Reading substitutions in a nanobody against VapC

The target is the ribonuclease VapC from Devosia: MIALDTNVLARLLVGDDEKQARAAQHLIAQHDSTDPIFVGREVIIELVWLLTARYEYPVDAVRAALDGLFMSANLAIEDEEMIKAAVYLAERTGADIADAIISAIAAQEGCAKIMTFDKDAAKRISGMELLA

The starting nanobody, numbered sequentially rather than by an antibody scheme, is: QVQLVESGGGLVQAGGSLRLSCAASGIISSINIMGWYRQAPGKERELVAGIIINMGITYYADSVKGRFTISRDNAKNTVYLQMNSLKPEDTAVYYCAAIVYRDEVTEYWGQGTQVTVSS

The two are predicted to dock like this:
């Protein structure tokens, strides 16, 4: 089983390098649900940041891109159900998608709370508490 | 440079339908996102729907999900917005937008087309 780096997913989604986008598409097409390509949860978090900060995707486009990845039988995404739940929670609360995923990971590890200096994150994510 | 031309706006009764079109021309090979935004008098411009061109992935504002459908004609570089079950609150100027990635992010906007939904 092989894995993808974040930049391969970005080229596939954004297509800002036509040659690399075609290479990414070709690689993924060589796999199916019986031999899927691994995508780590850290890659998903980096991808969210990359699409948001570098490519300035609106949040709805980032969510749609992630949903597209979740629906792919060719990809095996680490902790997919937890990540889906975090993305859904971010949508309903208006919270940052990456913060929601970070919170979900901490909860999975049994953490009681996450301390943050980010007032908006503390307000929108019940597991996050402002460090005063 | 990218040019965007909207068409299809007009006056329609509540519950009715309209189809908006946006044709892109110029240097269009670098367009990553095309979409529709709207602005009602006295309000901020808001997202209606968009499409990530390279993957054909569509997305919608909550207020229009299930009623509006964005689609693309790849051969003509045209995106459509099928608007069904229109409500008076859908009344706005609708703008087509394209986001281009080259050295930096560039946004292109059409001139807008008026949609008016009477009760």
């Amino acid at each position: 089983m092989i894995a993808l780096d974040t930049n391969v997913l970005a080229r596939l989604l954004v297509g800002d390098d036509e040659k690399q986008a075609r290479a990414a598409q070709h690689l993924i097409a060589q796999h199916d649900s019986t031999d899927p390509i691994f995508v780590g949860r850290e890659v998903i978090i980096e991808l969210v940041w990359l699409l948001t900060a570098r490519y300035e995707y609106p949040v709805d486009a980032v969510r749609a891109a992630l949903d597209g990845l979740f629906m792919s039988a060719n990809l095996a995404i680490e902790d997919e159900e937890m990540i889906k739940a975090a993305v859904y929670l971010a949508e309903r609360t208006g919270a940052d998608i990456a913060d929601a995923i970070i919170s979900a990971i901490a909860a999975q590890e049994g953490c009681a709370k996450i301390m943050t200096f980010d007032k908006d994150a503390a307000k929108r994510i019940s597991g996050m508490e402002l460090l005063a | 440079q990218v040019q965007l031309v909207e068409s299809g706006g007009g006056l329609v009764q509540a519950g009715g339908s309209l189809r908006l079109s946006c044709a892109a021309s110029g240097i269009i090979s670098s367009i990553n996102i095309m979409g529709w935004y709207r602005q009602a008098p006295g309000k901020e411009r808001e997202l209606v729907a968009g499409i990530i061109i390279n993957m054909g992935i569509t997305y919608y504002a909550d207020s229009v999900k299930g009623r509006f459908t964005i689609s693309r004609d790849n051969a003509k570089n045209t995106v459509y917005l099928q608007m069904n079950s229109l409500k008076p609150e859908d009344t706005a100027v609708y703008y087509c937008a394209a986001i281009v990635y080259r050295d930096e992010v560039t946004e292109y906007w059409g001139q807008g087309t008026q949609v008016t939904v009477s009760s």

All structures and changes in binding described here are computed, not measured.

Problem. In the binder's CDR2 loop, N54 hydrogen-bonds to the backbone of target L12 and rests against V14 and G15. Which direction does predicted binding move with N54D?

Solution. Sharply downward, and the mutant has no reliable placement on the target. Aspartate keeps asparagine's size but cannot donate a hydrogen bond, and its charge probably suits this largely nonpolar patch poorly. The starting design remains the parent, the best so far, from which each mutant is made.

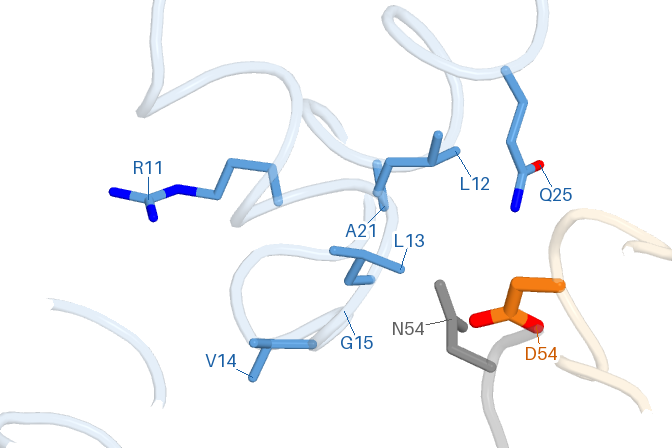
N54D beside target L12, V14 and G15, with the old side chain gray, the new one orange and target residues blue. Each close-up shows one of several predicted models, with close polar atoms joined by dashes; the text follows the consensus of the predictions, so the two can differ.

Problem. In CDR2, binder I57 touches target A64, and binder Y59 covers P58, D60, A61 and A64. In CDR3, V105 meets target Y55 and E56. Will I57D, Y59W and V105M let the binder engage the target more strongly?

Solution. No, less strongly, by prediction, and the mutant's position is uncertain. A carboxylate against alanine or an oversized ring could be responsible, but the three substitutions cannot be separated.

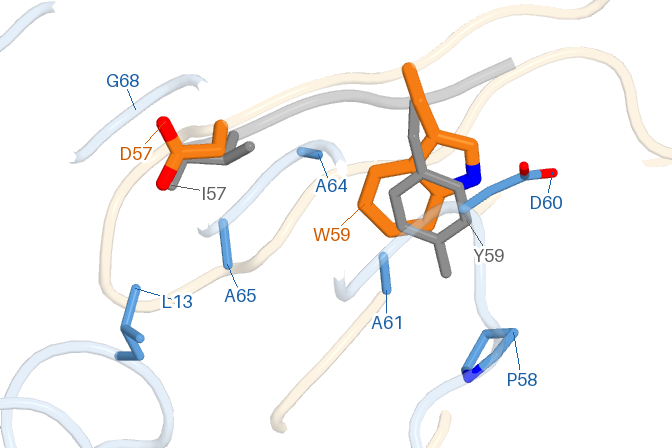
Y59W and I57D near target P58, D60, A61 and A64.

Problem. Binder I52, in CDR2, lies against target Y57 and A61. Is complex formation favoured or disfavoured by I52Q?

Solution. Strongly disfavoured in the model, which settles on no clear arrangement. An aromatic ring and a methyl group offer a polar amide little, so this spot likely needs a hydrophobic side chain.

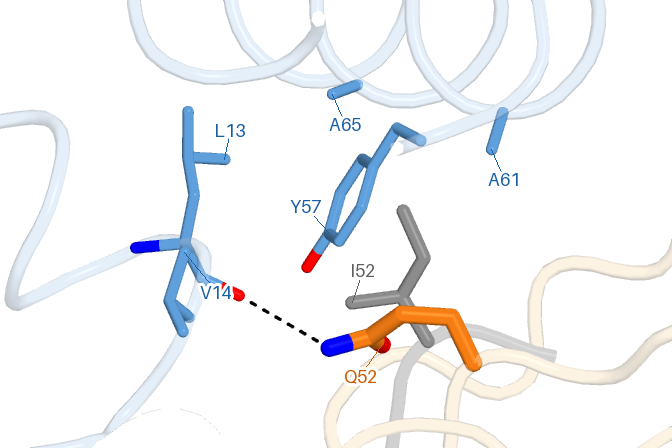
I52Q near target Y57, A61 and A65.

Problem. Binder N54 still contacts target L12, V14 and G15, and binder V105 contacts Y55 and E56. Is the mutant with N54Q and V105L predicted to improve on the parent?

Solution. No, it is a step backward, with no dependable docking. Glutamine's extra carbon may misplace the amide that bonds to the target backbone, though the larger leucine could also contribute.

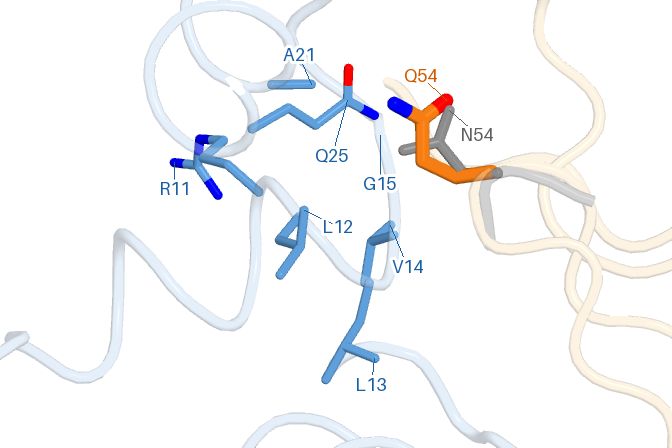
N54Q near target L12, V14 and G15.

Problem. Binder I99, in CDR3, makes no consistent contact with the target. Does the I99L mutant hold on as well as the parent?

Solution. Yes, and it is predicted to hold on far better. L99 now reaches target Y57. Leucine branches one carbon farther from the backbone than isoleucine, which probably brings its methyl groups against the ring. This mutant becomes the parent.

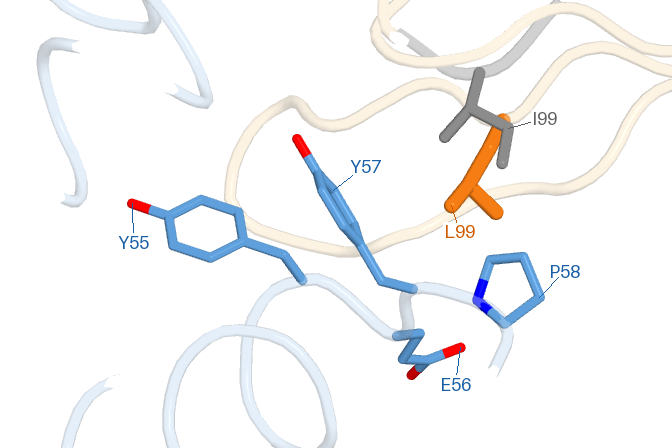
I99L near target Y55, E56, Y57 and P58.

Problem. Binder I52 now touches target Y57, A61 and A65, and binder L99 touches Y57. In CDR3, Y101 lies against target R54 and Y55 and hydrogen-bonds to R54. Which way does predicted binding move with I52V, L99F and Y101R?

Solution. Steeply downward, leaving no trustworthy model of the complex. Valine may leave a gap, phenylalanine may crowd target Y57, and arginine brings positive charge toward target R54. Any of these could explain the loss.

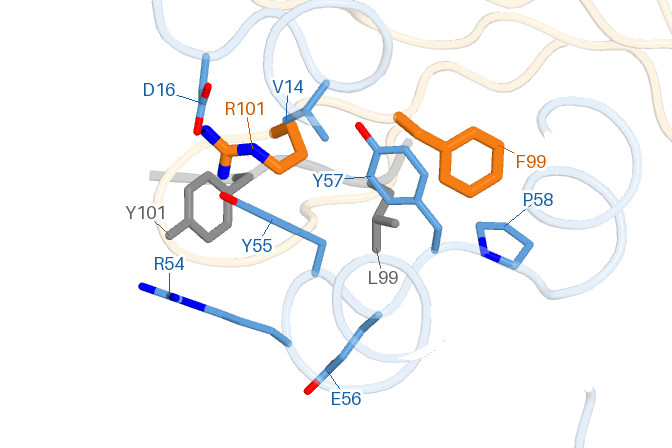
Y101R and L99F near target R54, Y55 and Y57.

Problem. With binder I52 still against target Y57, A61 and A65, will I52S let the binder engage more strongly?

Solution. No, the prediction is much weaker engagement, without a settled position. Serine is small and polar. Together with the glutamine result, this suggests that the site needs nonpolar bulk.

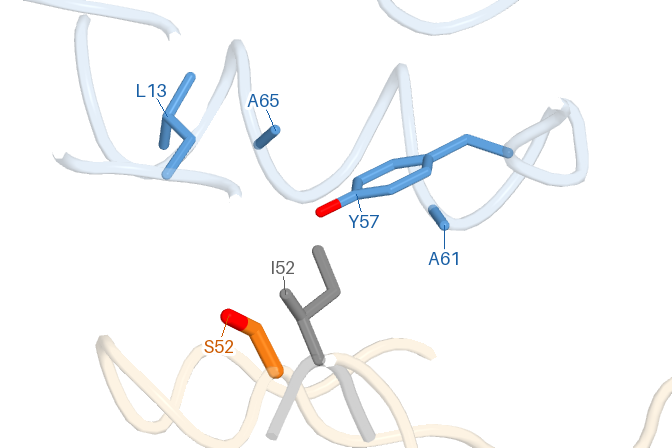
I52S near target L13, Y57, A61 and A65.

Problem. Binder Y101 leans on target R54 and Y55, with a hydrogen bond to R54. Does Y101V favour or disfavour complex formation?

Solution. The model disfavours it. V101 keeps contact with target Y55 but loses R54 altogether. Tyrosine's reach and hydroxyl group probably let it serve both residues, as a short hydrocarbon cannot.

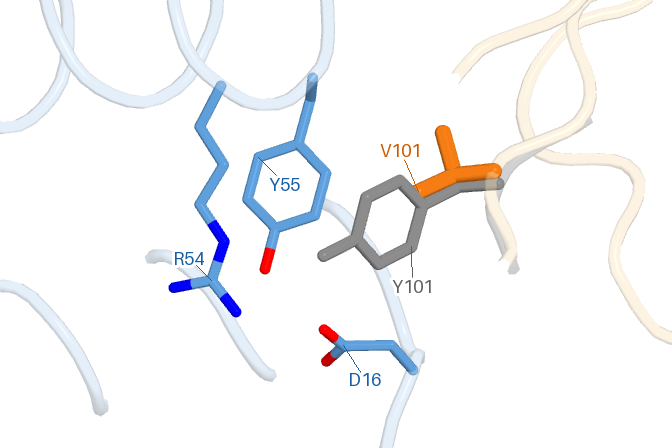
Y101V near target D16, R54 and Y55.

Problem. In CDR3, binder R102 has no lasting target contact, while V105 touches target Y55 and E56. Are R102D and V105A together predicted to improve on the parent?

Solution. Yes, they are an improvement. D102 also stays off the target, and A105 keeps only E56, so the contacts do not explain the gain. Both substitutions are carried forward.

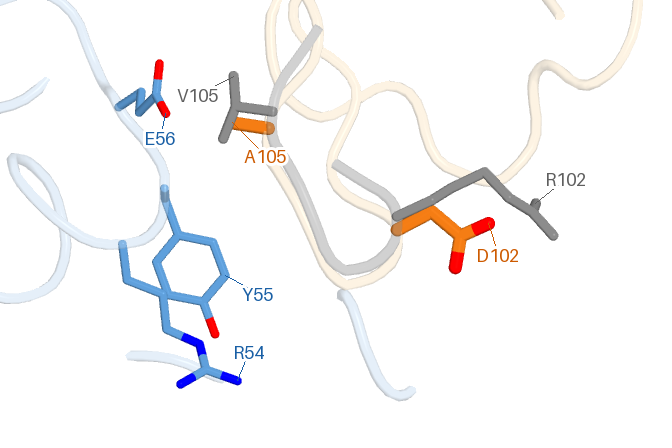
V105A and R102D near target R54, Y55 and E56.

Problem. Binder N32, in CDR1, only grazes target V14, Y55 and Y57. Binder N54 retains its bond to the target L12 backbone, and E104, in CDR3, has no regular contact. With N32R, N54F and E104K, does the binder hold on as well as before?

Solution. Yes, and even better, according to the prediction. R32 lies along target V14, D16 and Y57 and hydrogen-bonds to the G15 backbone. F54 gives up asparagine's bond but spreads over target L12, G15, A21 and Q25. K104 makes no steady contact, and binder M55 loses target L13. The broader coverage by R32 and F54 plausibly drives the gain, although neither is tested alone. All three substitutions enter the parent.

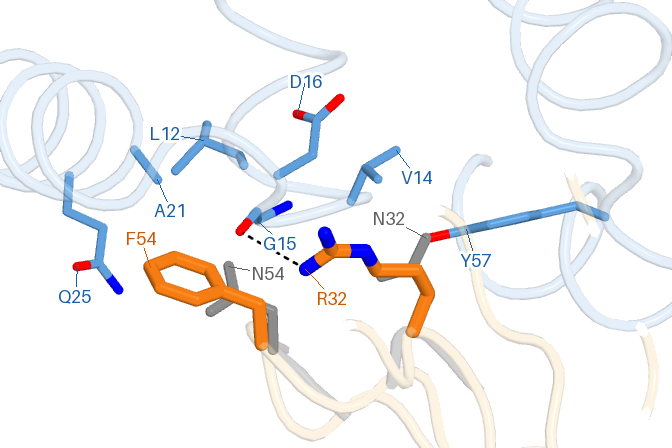
N54F and N32R near target L12, V14, G15, D16, A21, Q25 and Y57.

Problem. Binder I28, in CDR1, has no stable contact. Binder F54 covers target L12, G15, A21 and Q25, and binder Y101 meets R54 and Y55. Which direction does predicted binding take with I28T, F54N and Y101G?

Solution. Far downward. N54 recovers its bond to target L12, but T28 and G101 make no steady contact. Binder R32 loses target V14 and its bond to G15, and binder D102 comes near the like-charged target D16. Binder I33 gains target P58 and M55 regains L13, but these apparently cannot offset the removal of two aromatic rings.

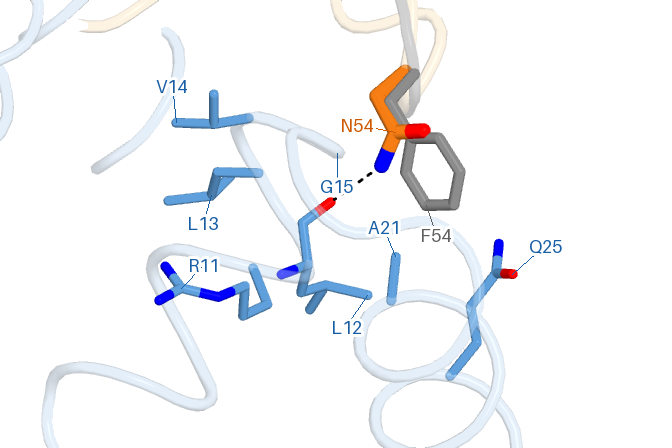
F54N near target L12, V14, G15, A21 and Q25.

Problem. In the same parent, I28 is free of the target, F54 sits by target L12 and Y101 by target R54 and Y55. Will I28T, F54N and Y101F strengthen engagement?

Solution. No, modelled engagement is much weaker, and the placement is unreliable. Keeping a ring at binder position 101 does not rescue the two shared substitutions. Losing F54 is a likely cause, but I28T and the missing hydroxyl cannot be excluded.

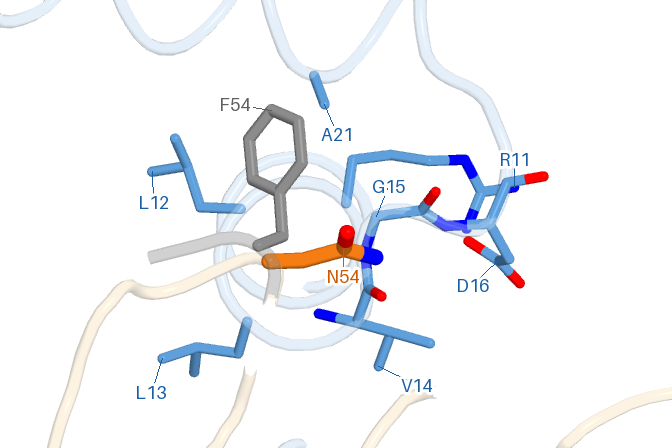
F54N, overlaid on the parent's pose, near target L12, V14, G15 and A21.

Problem. Binder R32 contacts target V14, G15, D16 and Y57, binder F54 covers the patch around L12 and A21, and binder L99 touches Y57. Is complex formation favoured or disfavoured by R32W, F54Y and L99V?

Solution. Heavily disfavoured in the prediction, with no convincing fit. Tryptophan lacks arginine's flexibility and charge, tyrosine adds a hydroxyl to accommodate, and valine may fall short of target Y57. Their separate effects are unknown.

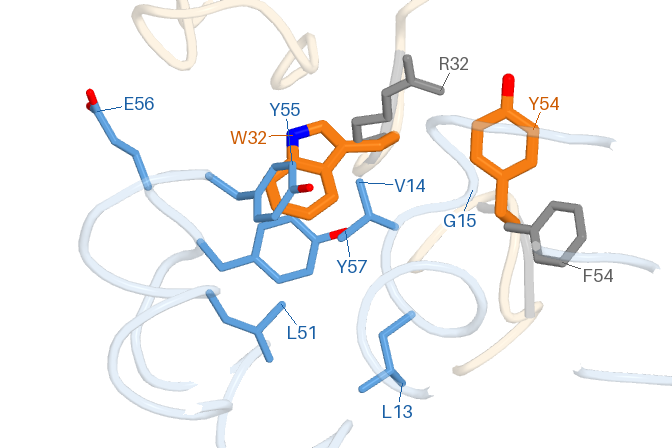
F54Y and R32W, overlaid on the parent's pose, near target V14, G15, Y55 and Y57.

Problem. Binder I33, in CDR1, touches target Y57, binder F54 lies over L12, G15, A21 and Q25, and binder Y59 covers D60, A61 and A64. Is the mutant with I33F, F54Y and Y59H predicted to be an improvement?

Solution. No, it is a large step backward, and its docking is uncertain. F54Y recurs, which casts suspicion on the hydroxyl, but crowding by F33 or reduced coverage by H59 could equally matter.

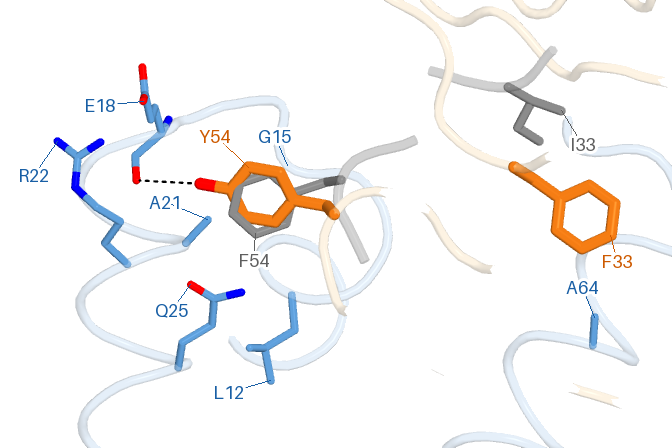
F54Y and I33F, with target L12, G15, A21, Q25 and A64.

Problem. In CDR2, binder I57 rests on target A64 and T58 just brushes it, while binder Y101 meets target R54 and Y55. Does the mutant with I57V, T58I and Y101L hold on as well as the parent?

Solution. No, it is expected to hold on far less well, and no firm arrangement emerges. Leucine may lose target R54 as valine does at position 101, though the CDR2 substitutions could share the blame.

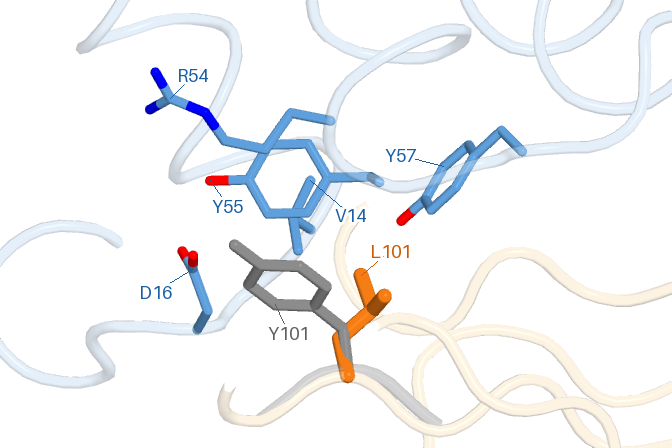
Y101L, overlaid on the parent's pose, near target D16, R54 and Y55.

The best design overall carries N32R, N54F, I99L, R102D, E104K and V105A. It is predicted to bind far better than the start, with a confidently modelled interface: QVQLVESGGGLVQAGGSLRLSCAASGIISSIRIMGWYRQAPGKERELVAGIIIFMGITYYADSVKGRFTISRDNAKNTVYLQMNSLKPEDTAVYYCAALVYDDKATEYWGQGTQVTVSS

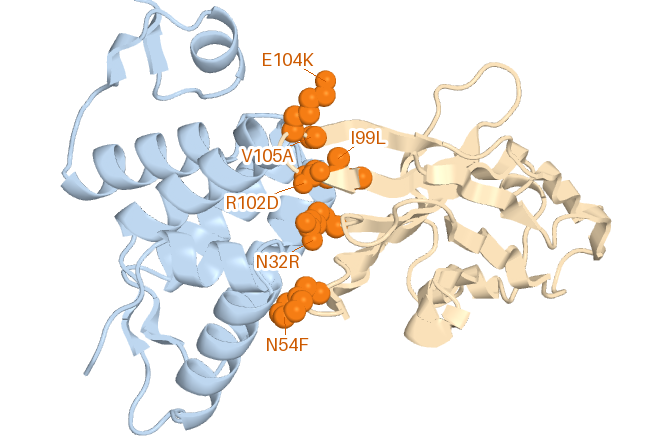
The final complex, with the target pale blue, the binder pale orange and side chains that differ from the start as orange spheres.

Against this target, the predictions favour hydrophobic side chains of well-matched shape. The clearest evidence comes from single substitutions in the binder: leucine at 99 against target Y57, isoleucine at 52 against target A61 and A65, and tyrosine at 101 across target R54 and Y55. Grouped substitutions support a long, hydrogen-bonding arginine at binder 32 along the target's V14 to D16 stretch, and phenylalanine at binder 54 over target L12 and A21. Binder I33 on target Y57, and binder I57 and Y59 around target A64, are worth keeping, though they are only ever changed in combination.

The predictions argue against polar residues at binder 52, aspartate at 54 and shortening 101 to valine. They also counsel caution with several simultaneous changes to established contacts, even ones that look conservative.